User: The target is antibiotic biosynthesis monooxygenase from Actinomycetes.

Target sequence: MIILINRFTVTGPADQFEQVFVGTSEFFRRAPGHLRNRLLKVSDAPTAYVNIAEWSDMESLQKAIRQPEFDPHAQQLRALATAEPTVCEVVGEWFGEQA

Starting binder: SKFTEKILEPYSGVDYASVMIEAQYWIYRLRKLFPNDPLLKEKFELAKQTKKHARTNEPSDTKIAYDLYQKIKKKVKKELKAKGVPGADDDN

Co-folded model of the target and the binder:
């Protein structure tokens, strides 16, 4: 499992960014190897958002972003924000006893 | 619409975020197979320079990031091929 952490700096209307991100997430959730993603609003930075996406492996993530059907989503996001993606390996994971 | 397509030409199907993910994919392949390879420091520095250009959507920054990605890809492919790794010539 890998984690994609993508920090966005929104340059357009934030409500439009969140709406475009819903459509982008609907695309990704149908892609093979997508497990989960969460769009976060950074509490002390009003233009900053973070997407945390969990993928089965690097190959699945690569295949998803290379699909032509992704290109319109990427273009819409670039019109509204800049992005700084970071790909992370999971080196440890702990679950709460209550989960 | 041809004028709109011409304005979008710098996005040739590869945007900056995708370029950054692709570069990290090639570094991940090398690190996975050879975690102590001395070239990881050099490739890490190239990936860091690519991240430095991540903060803009300017076409010139996208071009710079794409050129750095191609350098990383080429160096990693050469190293994997020299080590006899299967699929080193894959055009991902």
């Amino acid at each position: 499992m890998i984690i994609l952490i993508n920090r966005f700096t929104v340059t357009g209307p934030a409500d439009q960014f969140e709406q475009v991100f819903v459509g982008t997430s609907e695309f990704f959730r149908r892609a093979p190897g997508h497990l989960r993603n969460r769009l976060l609003k950074v509490s002390d930075a009003p233009t900053a958002y973070v997407n945390i996406a969990e993928w089965s492996d690097m190959e699945s993530l690569q295949k998803a972003i290379r699909q032509p059907e992704f290109d319109p989503h990427a273009q819409q996001l670039r019109a509204l924000a800049t992005a700084e993606p970071t790909v992370c390996e999971v080196v440890g994971e702990w679950f709460g006893e209550q989960a | 619409s041809k004028f709109t397509e011409k304005i979008l030409e710098p996005y040739s199907g590869v945007d900056y975020a995708s370029v950054m993910i692709e570069a990290q994919y090639w570094i991940y392949r090398l690190r996975k197979l050879f975690p102590n390879d001395p070239l990881l420091k050099e490739k890490f520095e190239l990936a860091k320079q690519t991240k430095k250009h991540a903060r803009t959507n300017e076409p010139s920054d996208t071009k710079i990031a794409y050129d750095l990605y191609q350098k990383i890809k080429k160096k990693v492919k050469k190293e994997l091929k020299a080590k006899g790794v299967p699929g080193a010539d894959d055009d991902n």

All structures and binding effects discussed here are computed rather than measured.

What does Y28F+A54S do to the binder?

Reply: It comes out behind the start in the prediction. Binder Y28 rests against target M58 and E89, while binder A54 grazes target A83. The variant removes a hydroxyl from the first site and adds one to the second, but it cannot be placed reliably, and either substitution could be responsible.

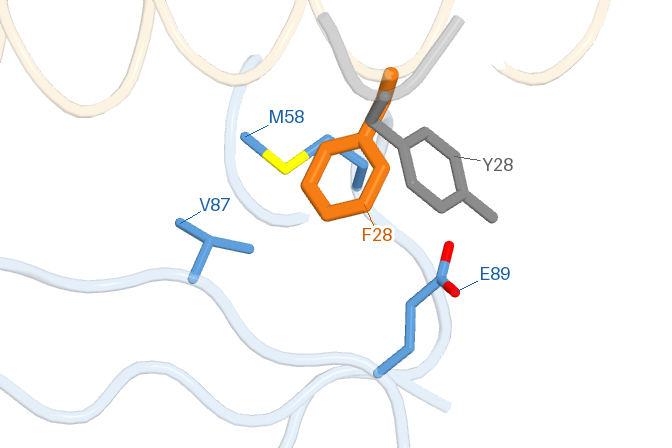
Y28F with target M58, V87 and E89, showing the old side chain in gray, the new in orange and target residues in blue. In every panel, a dashed line is a polar contact in that particular model; the text follows the consensus of the predictions, so the two can differ.

User: What about Y25Q?

Reply: It falls far behind the start. Y25, on the binder's second helix, lies against target M58 and Q62. With glutamine, no dependable binding arrangement emerges, which suggests that a flexible amide cannot replace the ring's broad packing surface.

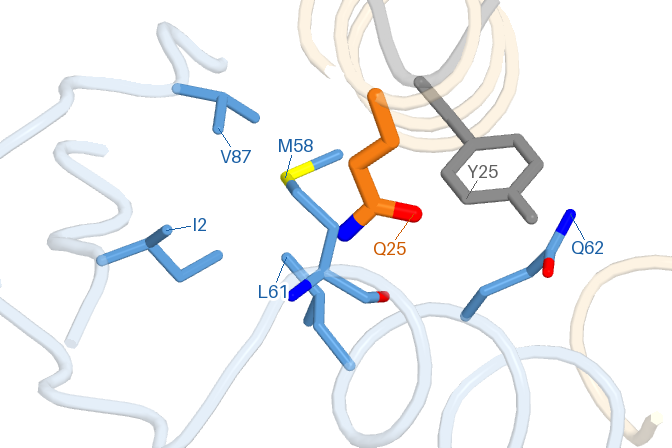
Y25Q laid onto the earlier design's pose, with target M58, L61 and Q62.

User: How does I21Y fare?

Reply: The prediction puts it far behind. Binder I21 nestles among target L4, L61, I65, P85 and V87, a hydrophobic patch. The variant's placement is uncertain, but tyrosine is probably too bulky here, and its hydroxyl would be costly to bury.

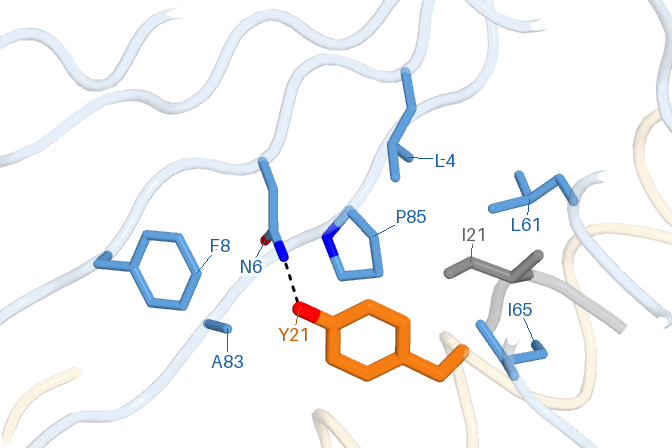
I21Y with target L4, L61, I65 and P85.

User: And I21L?

Reply: This variant comes out behind the start, with no clear docking position. Leucine matches isoleucine in size and greasiness but branches farther from the backbone, so the patch around target L4 and L61 seems sensitive to shape too.

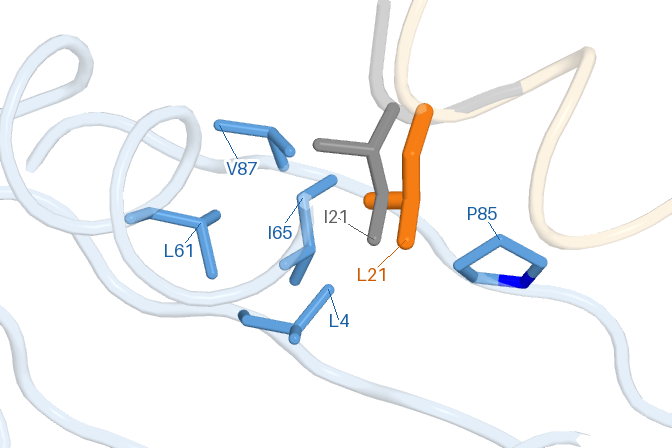
I21L with target L4, L61, I65, P85 and V87.

User: What happens with Y11W?

Reply: It finishes about level with the start and is not kept. Neither ring, on the binder's first helix, touches the target consistently. Elsewhere, gains and losses may cancel: for example, binder A54 gains a backbone hydrogen bond to target T82, while binder N57 loses its bond to the backbone of target A81.

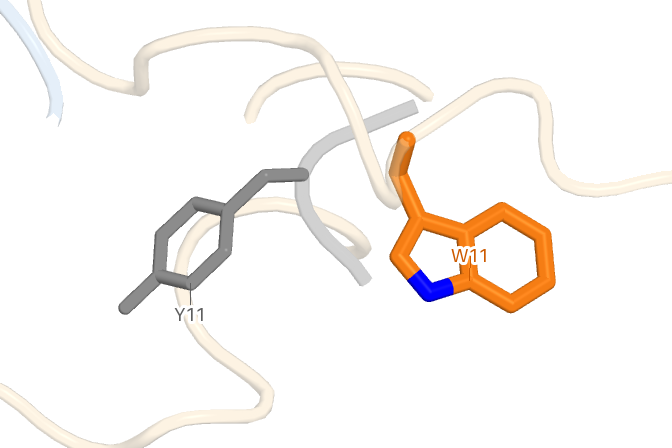
Y11W, with the old binder laid onto the new pose and no target residue near enough to draw.

User: What does S12K do?

Reply: It comes out ahead in the prediction and becomes the best design so far. Neither serine nor lysine at this first-helix position holds a contact with the target, so the benefit may be indirect. Binder D15 now meets target A74, binder Y16 hydrogen-bonds to the backbone of target A83, and binder K32 forms a salt bridge with target E89.

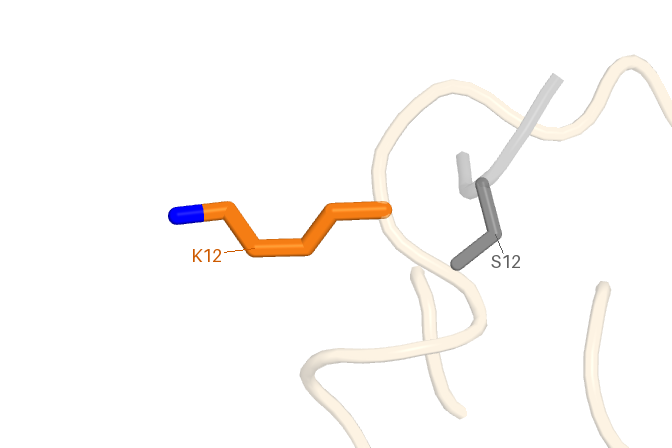
S12K, with the old binder laid onto the new pose and no target residue within drawing range.

User: With S12K carried forward, how does A54G do?

Reply: It lands far behind the best design so far, without a trustworthy pose. Binder A54, in the third helix, has no lasting target contact in that design, so its contacts do not explain the result.

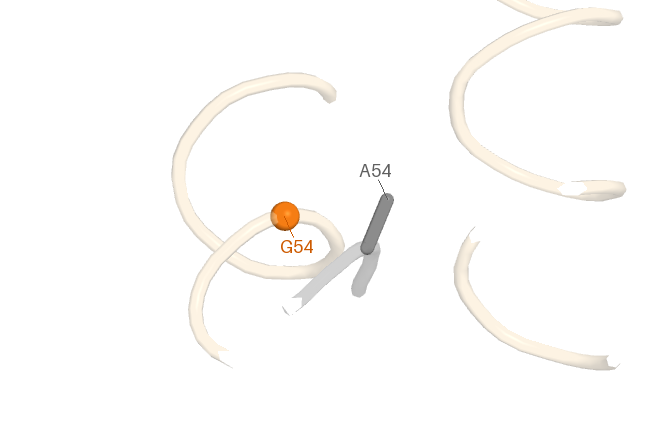
A54G, with no target residue close enough to show.

User: What about D15R+Q24R?

Reply: The pair trails far behind. Binder D15, in a loop, touches target A74 and forms a salt bridge with target R78. Binder Q24 hydrogen-bonds to the backbone of target P85 and V87, on a strand. Arginine could repel target R78 from the first position or be too long for those backbone bonds at the second. The modelled complex is unreliable, and the effects cannot be separated.

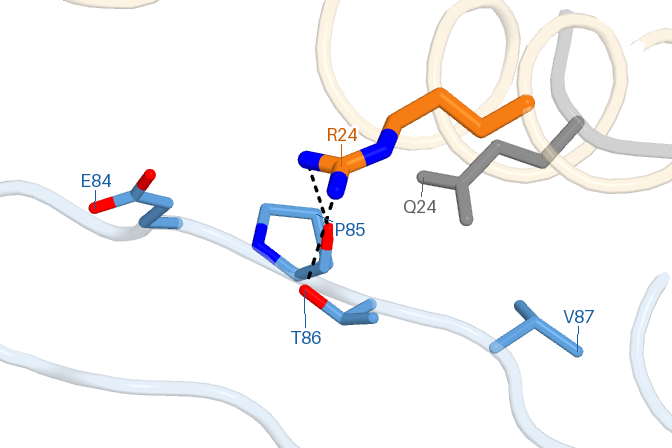
Q24R with target E84, P85, T86 and V87.

User: How does Y25N compare?

Reply: It comes out far behind in the prediction. Binder Y25 covers target M58, E59 and Q62 in the best design so far, whereas the variant finds no convincing fit. As with glutamine, a small polar amide probably leaves too little surface against the methionine.

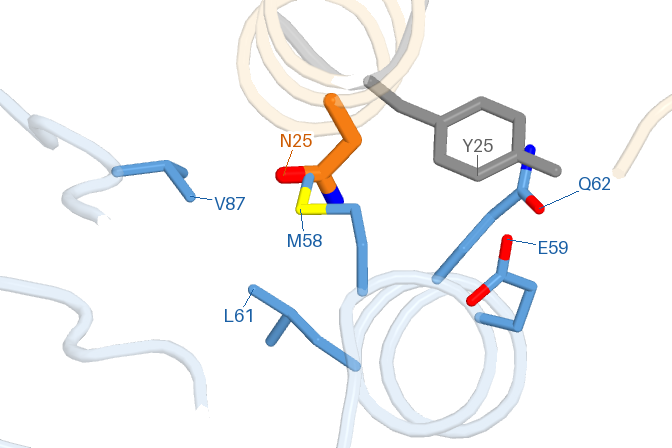
Y25N laid onto the earlier design's pose, with target M58, E59 and Q62.

User: And N92D?

Reply: That one falls behind. N92, the binder's last residue, hydrogen-bonds through its backbone to target Q62 and R66, while aspartate only brushes them. The added negative charge may shift the tail away from the position those bonds need.

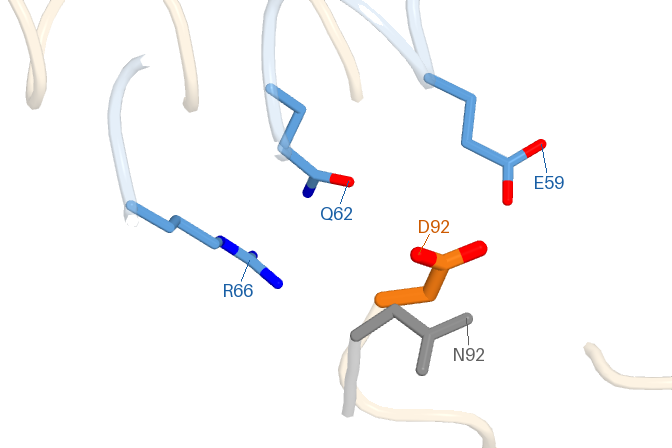
N92D with target E59, Q62 and R66.

User: What comes of E22Y+K51N?

Reply: The prediction leaves it far behind. Binder E22 forms a salt bridge with target R66, hydrogen-bonds to target Q62 and leans on target I65. Binder K51 only skims target P85 and T86. Losing the charge pair is a plausible cause, but the new geometry is unresolved and neither substitution appears alone.

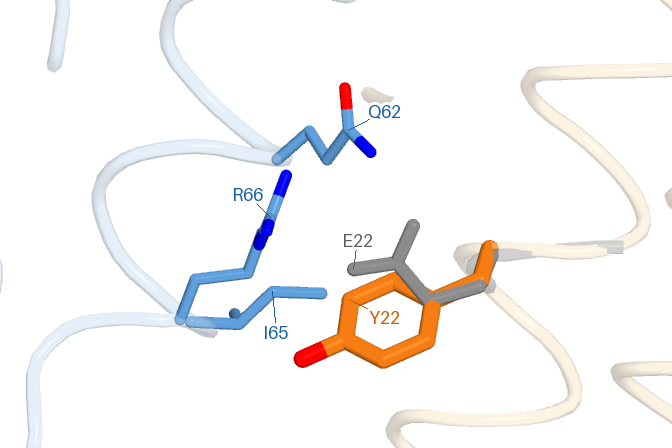
E22Y with target Q62, I65 and R66.

User: What does M20Q change?

Reply: It comes out roughly even, so methionine stays. Both side chains sit against target P85, and binder I21 picks up contact with target V87. Glutamine's similar length apparently lets it cover the proline despite its polar tip.

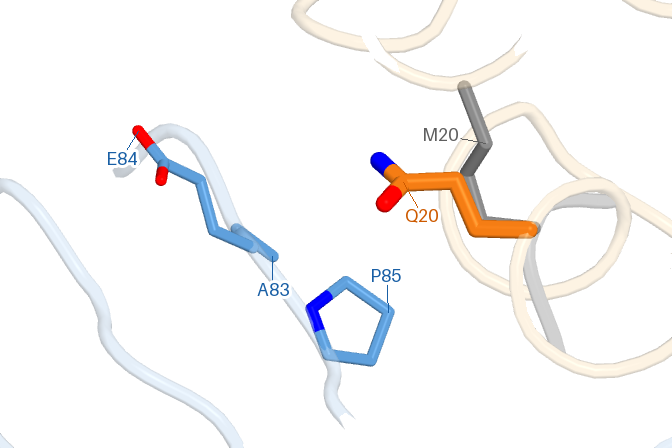
M20Q with target A83, E84 and P85.

User: How about Y16P?

Reply: It moves far ahead in the prediction and joins S12K in the best design so far. Binder Y16 lies against target R78 and A83 and hydrogen-bonds to the latter's backbone, whereas proline just grazes target R78. Binder E22 also loses its hydrogen bond to target Q62, and binder N57 its packing against target R78. These losses do not explain the gain. One possibility is that proline, with its restricted backbone, steadies the start of the second helix.

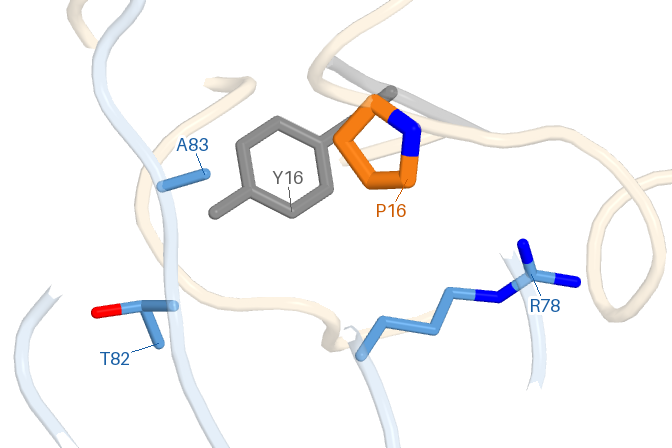
Y16P with target R78, T82 and A83.

User: On that design, what does I7E+A54G do?

Reply: It comes out ahead, and both substitutions are carried forward. Binder position 7 has no steady target contact before or after, and position 54 stays in glancing contact with target A83. Binder K51 gains a hydrogen bond to the backbone of target P85. Since A54G falls far behind on the earlier design, its effect seems to depend on context, perhaps on I7E or Y16P. Neither member of the pair can take the credit alone.

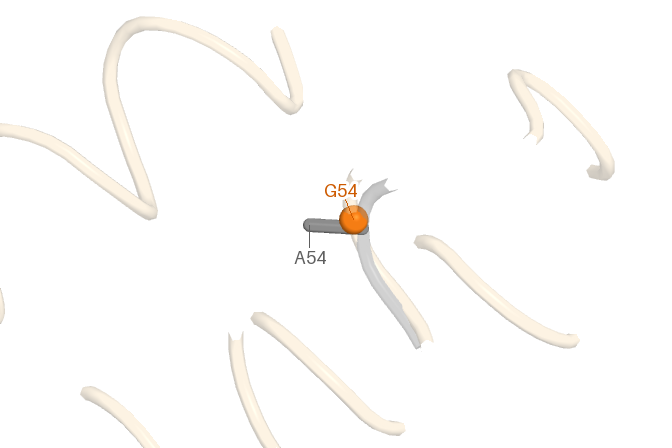
A54G, with no target residue near enough to include.

User: What about D15M+Y28R?

Reply: It drops far behind the best design so far. Methionine cannot keep binder D15's salt bridge to target R78, and arginine replaces the binder ring lying against target M58 and E89. Arginine could in principle pair with that glutamate, but no credible pose supports this. Either loss may matter.

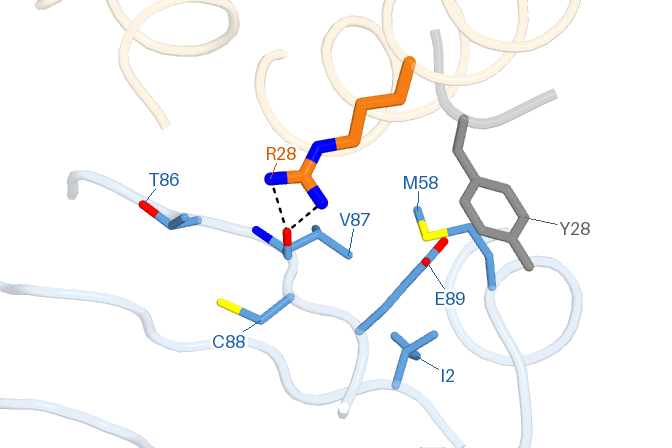
Y28R with target I2, M58, V87 and E89.

User: How does M20W+I21Y fare?

Reply: This variant ends up far behind in the prediction. Binder Y21 keeps isoleucine's contacts with target L4, L61, I65 and P85 and adds V87, but binder W20 loses methionine's hold on target P85. Binder Q24 also loses its hydrogen bond to that proline's backbone, and binder Y28 its contact with target E89. The larger rings may nudge the helix out of place, consistent with the result for I21Y alone.

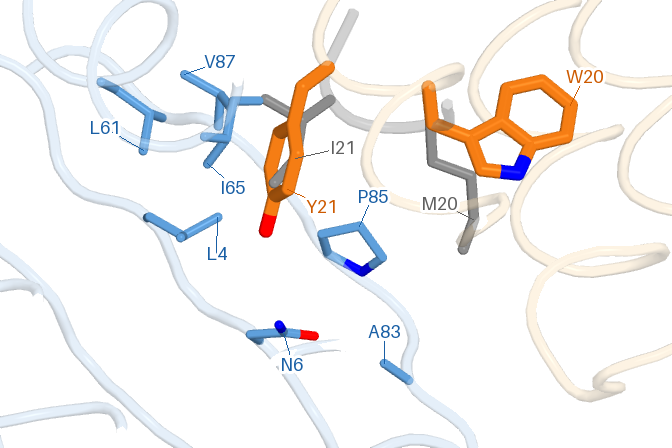
M20W+I21Y with target L4, L61, I65, P85 and V87.

User: And Y25H?

Reply: It is about level and is not adopted. Histidine keeps tyrosine's packing against target M58 and Q62, while binder I21 gains contact with target V87 and binder Y28 with target I2. Set beside glutamine and asparagine, this suggests that the position needs a flat aromatic ring more than tyrosine specifically.

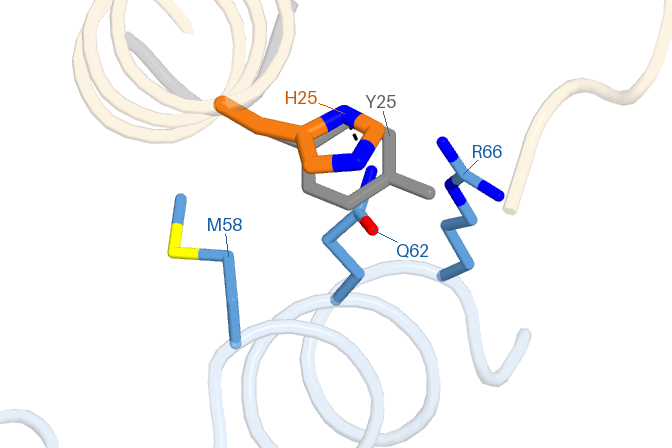
Y25H with target M58, Q62 and R66.

User: Which design is best overall?

Reply: The one carrying I7E+S12K+Y16P+A54G, which comes out far ahead of the start and has a confidently predicted interface.

Its sequence is: SKFTEKELEPYKGVDPASVMIEAQYWIYRLRKLFPNDPLLKEKFELAKQTKKHGRTNEPSDTKIAYDLYQKIKKKVKKELKAKGVPGADDDN

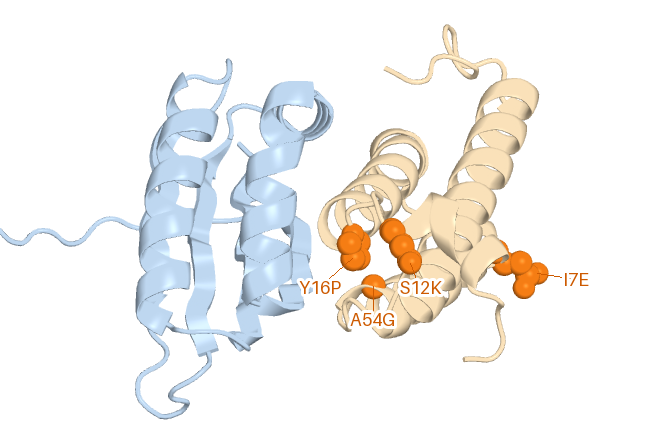
The whole final complex, with the target in pale blue, the binder in pale orange and side chains that differ from the start as orange spheres.

User: What does this target want from a binder?

Reply: The predictions favor an interface carried by the binder's second helix. They prefer isoleucine at 21 against target L4, L61, I65 and P85, and tyrosine or histidine at 25 against target M58 and Q62. Methionine or glutamine suits 20, over target P85. Proline is favored at 16 and lysine at 12, probably for indirect reasons.

Around that core, the favored design pairs binder D15, E22, R31 and R55 with the opposite charges of target R78, R66, E89 and E84, respectively. Binder Q24, K51 and N57 hydrogen-bond to the target's backbone, and binder Y28 covers target M58 and E89, though no variant isolates these contributions.

The predictions argue against leucine or tyrosine at binder position 21, amides at 25 and aspartate at 92. They also disfavor the paired substitutions that remove the acid at 15 or 22, and support glycine at 54 only alongside I7E and Y16P.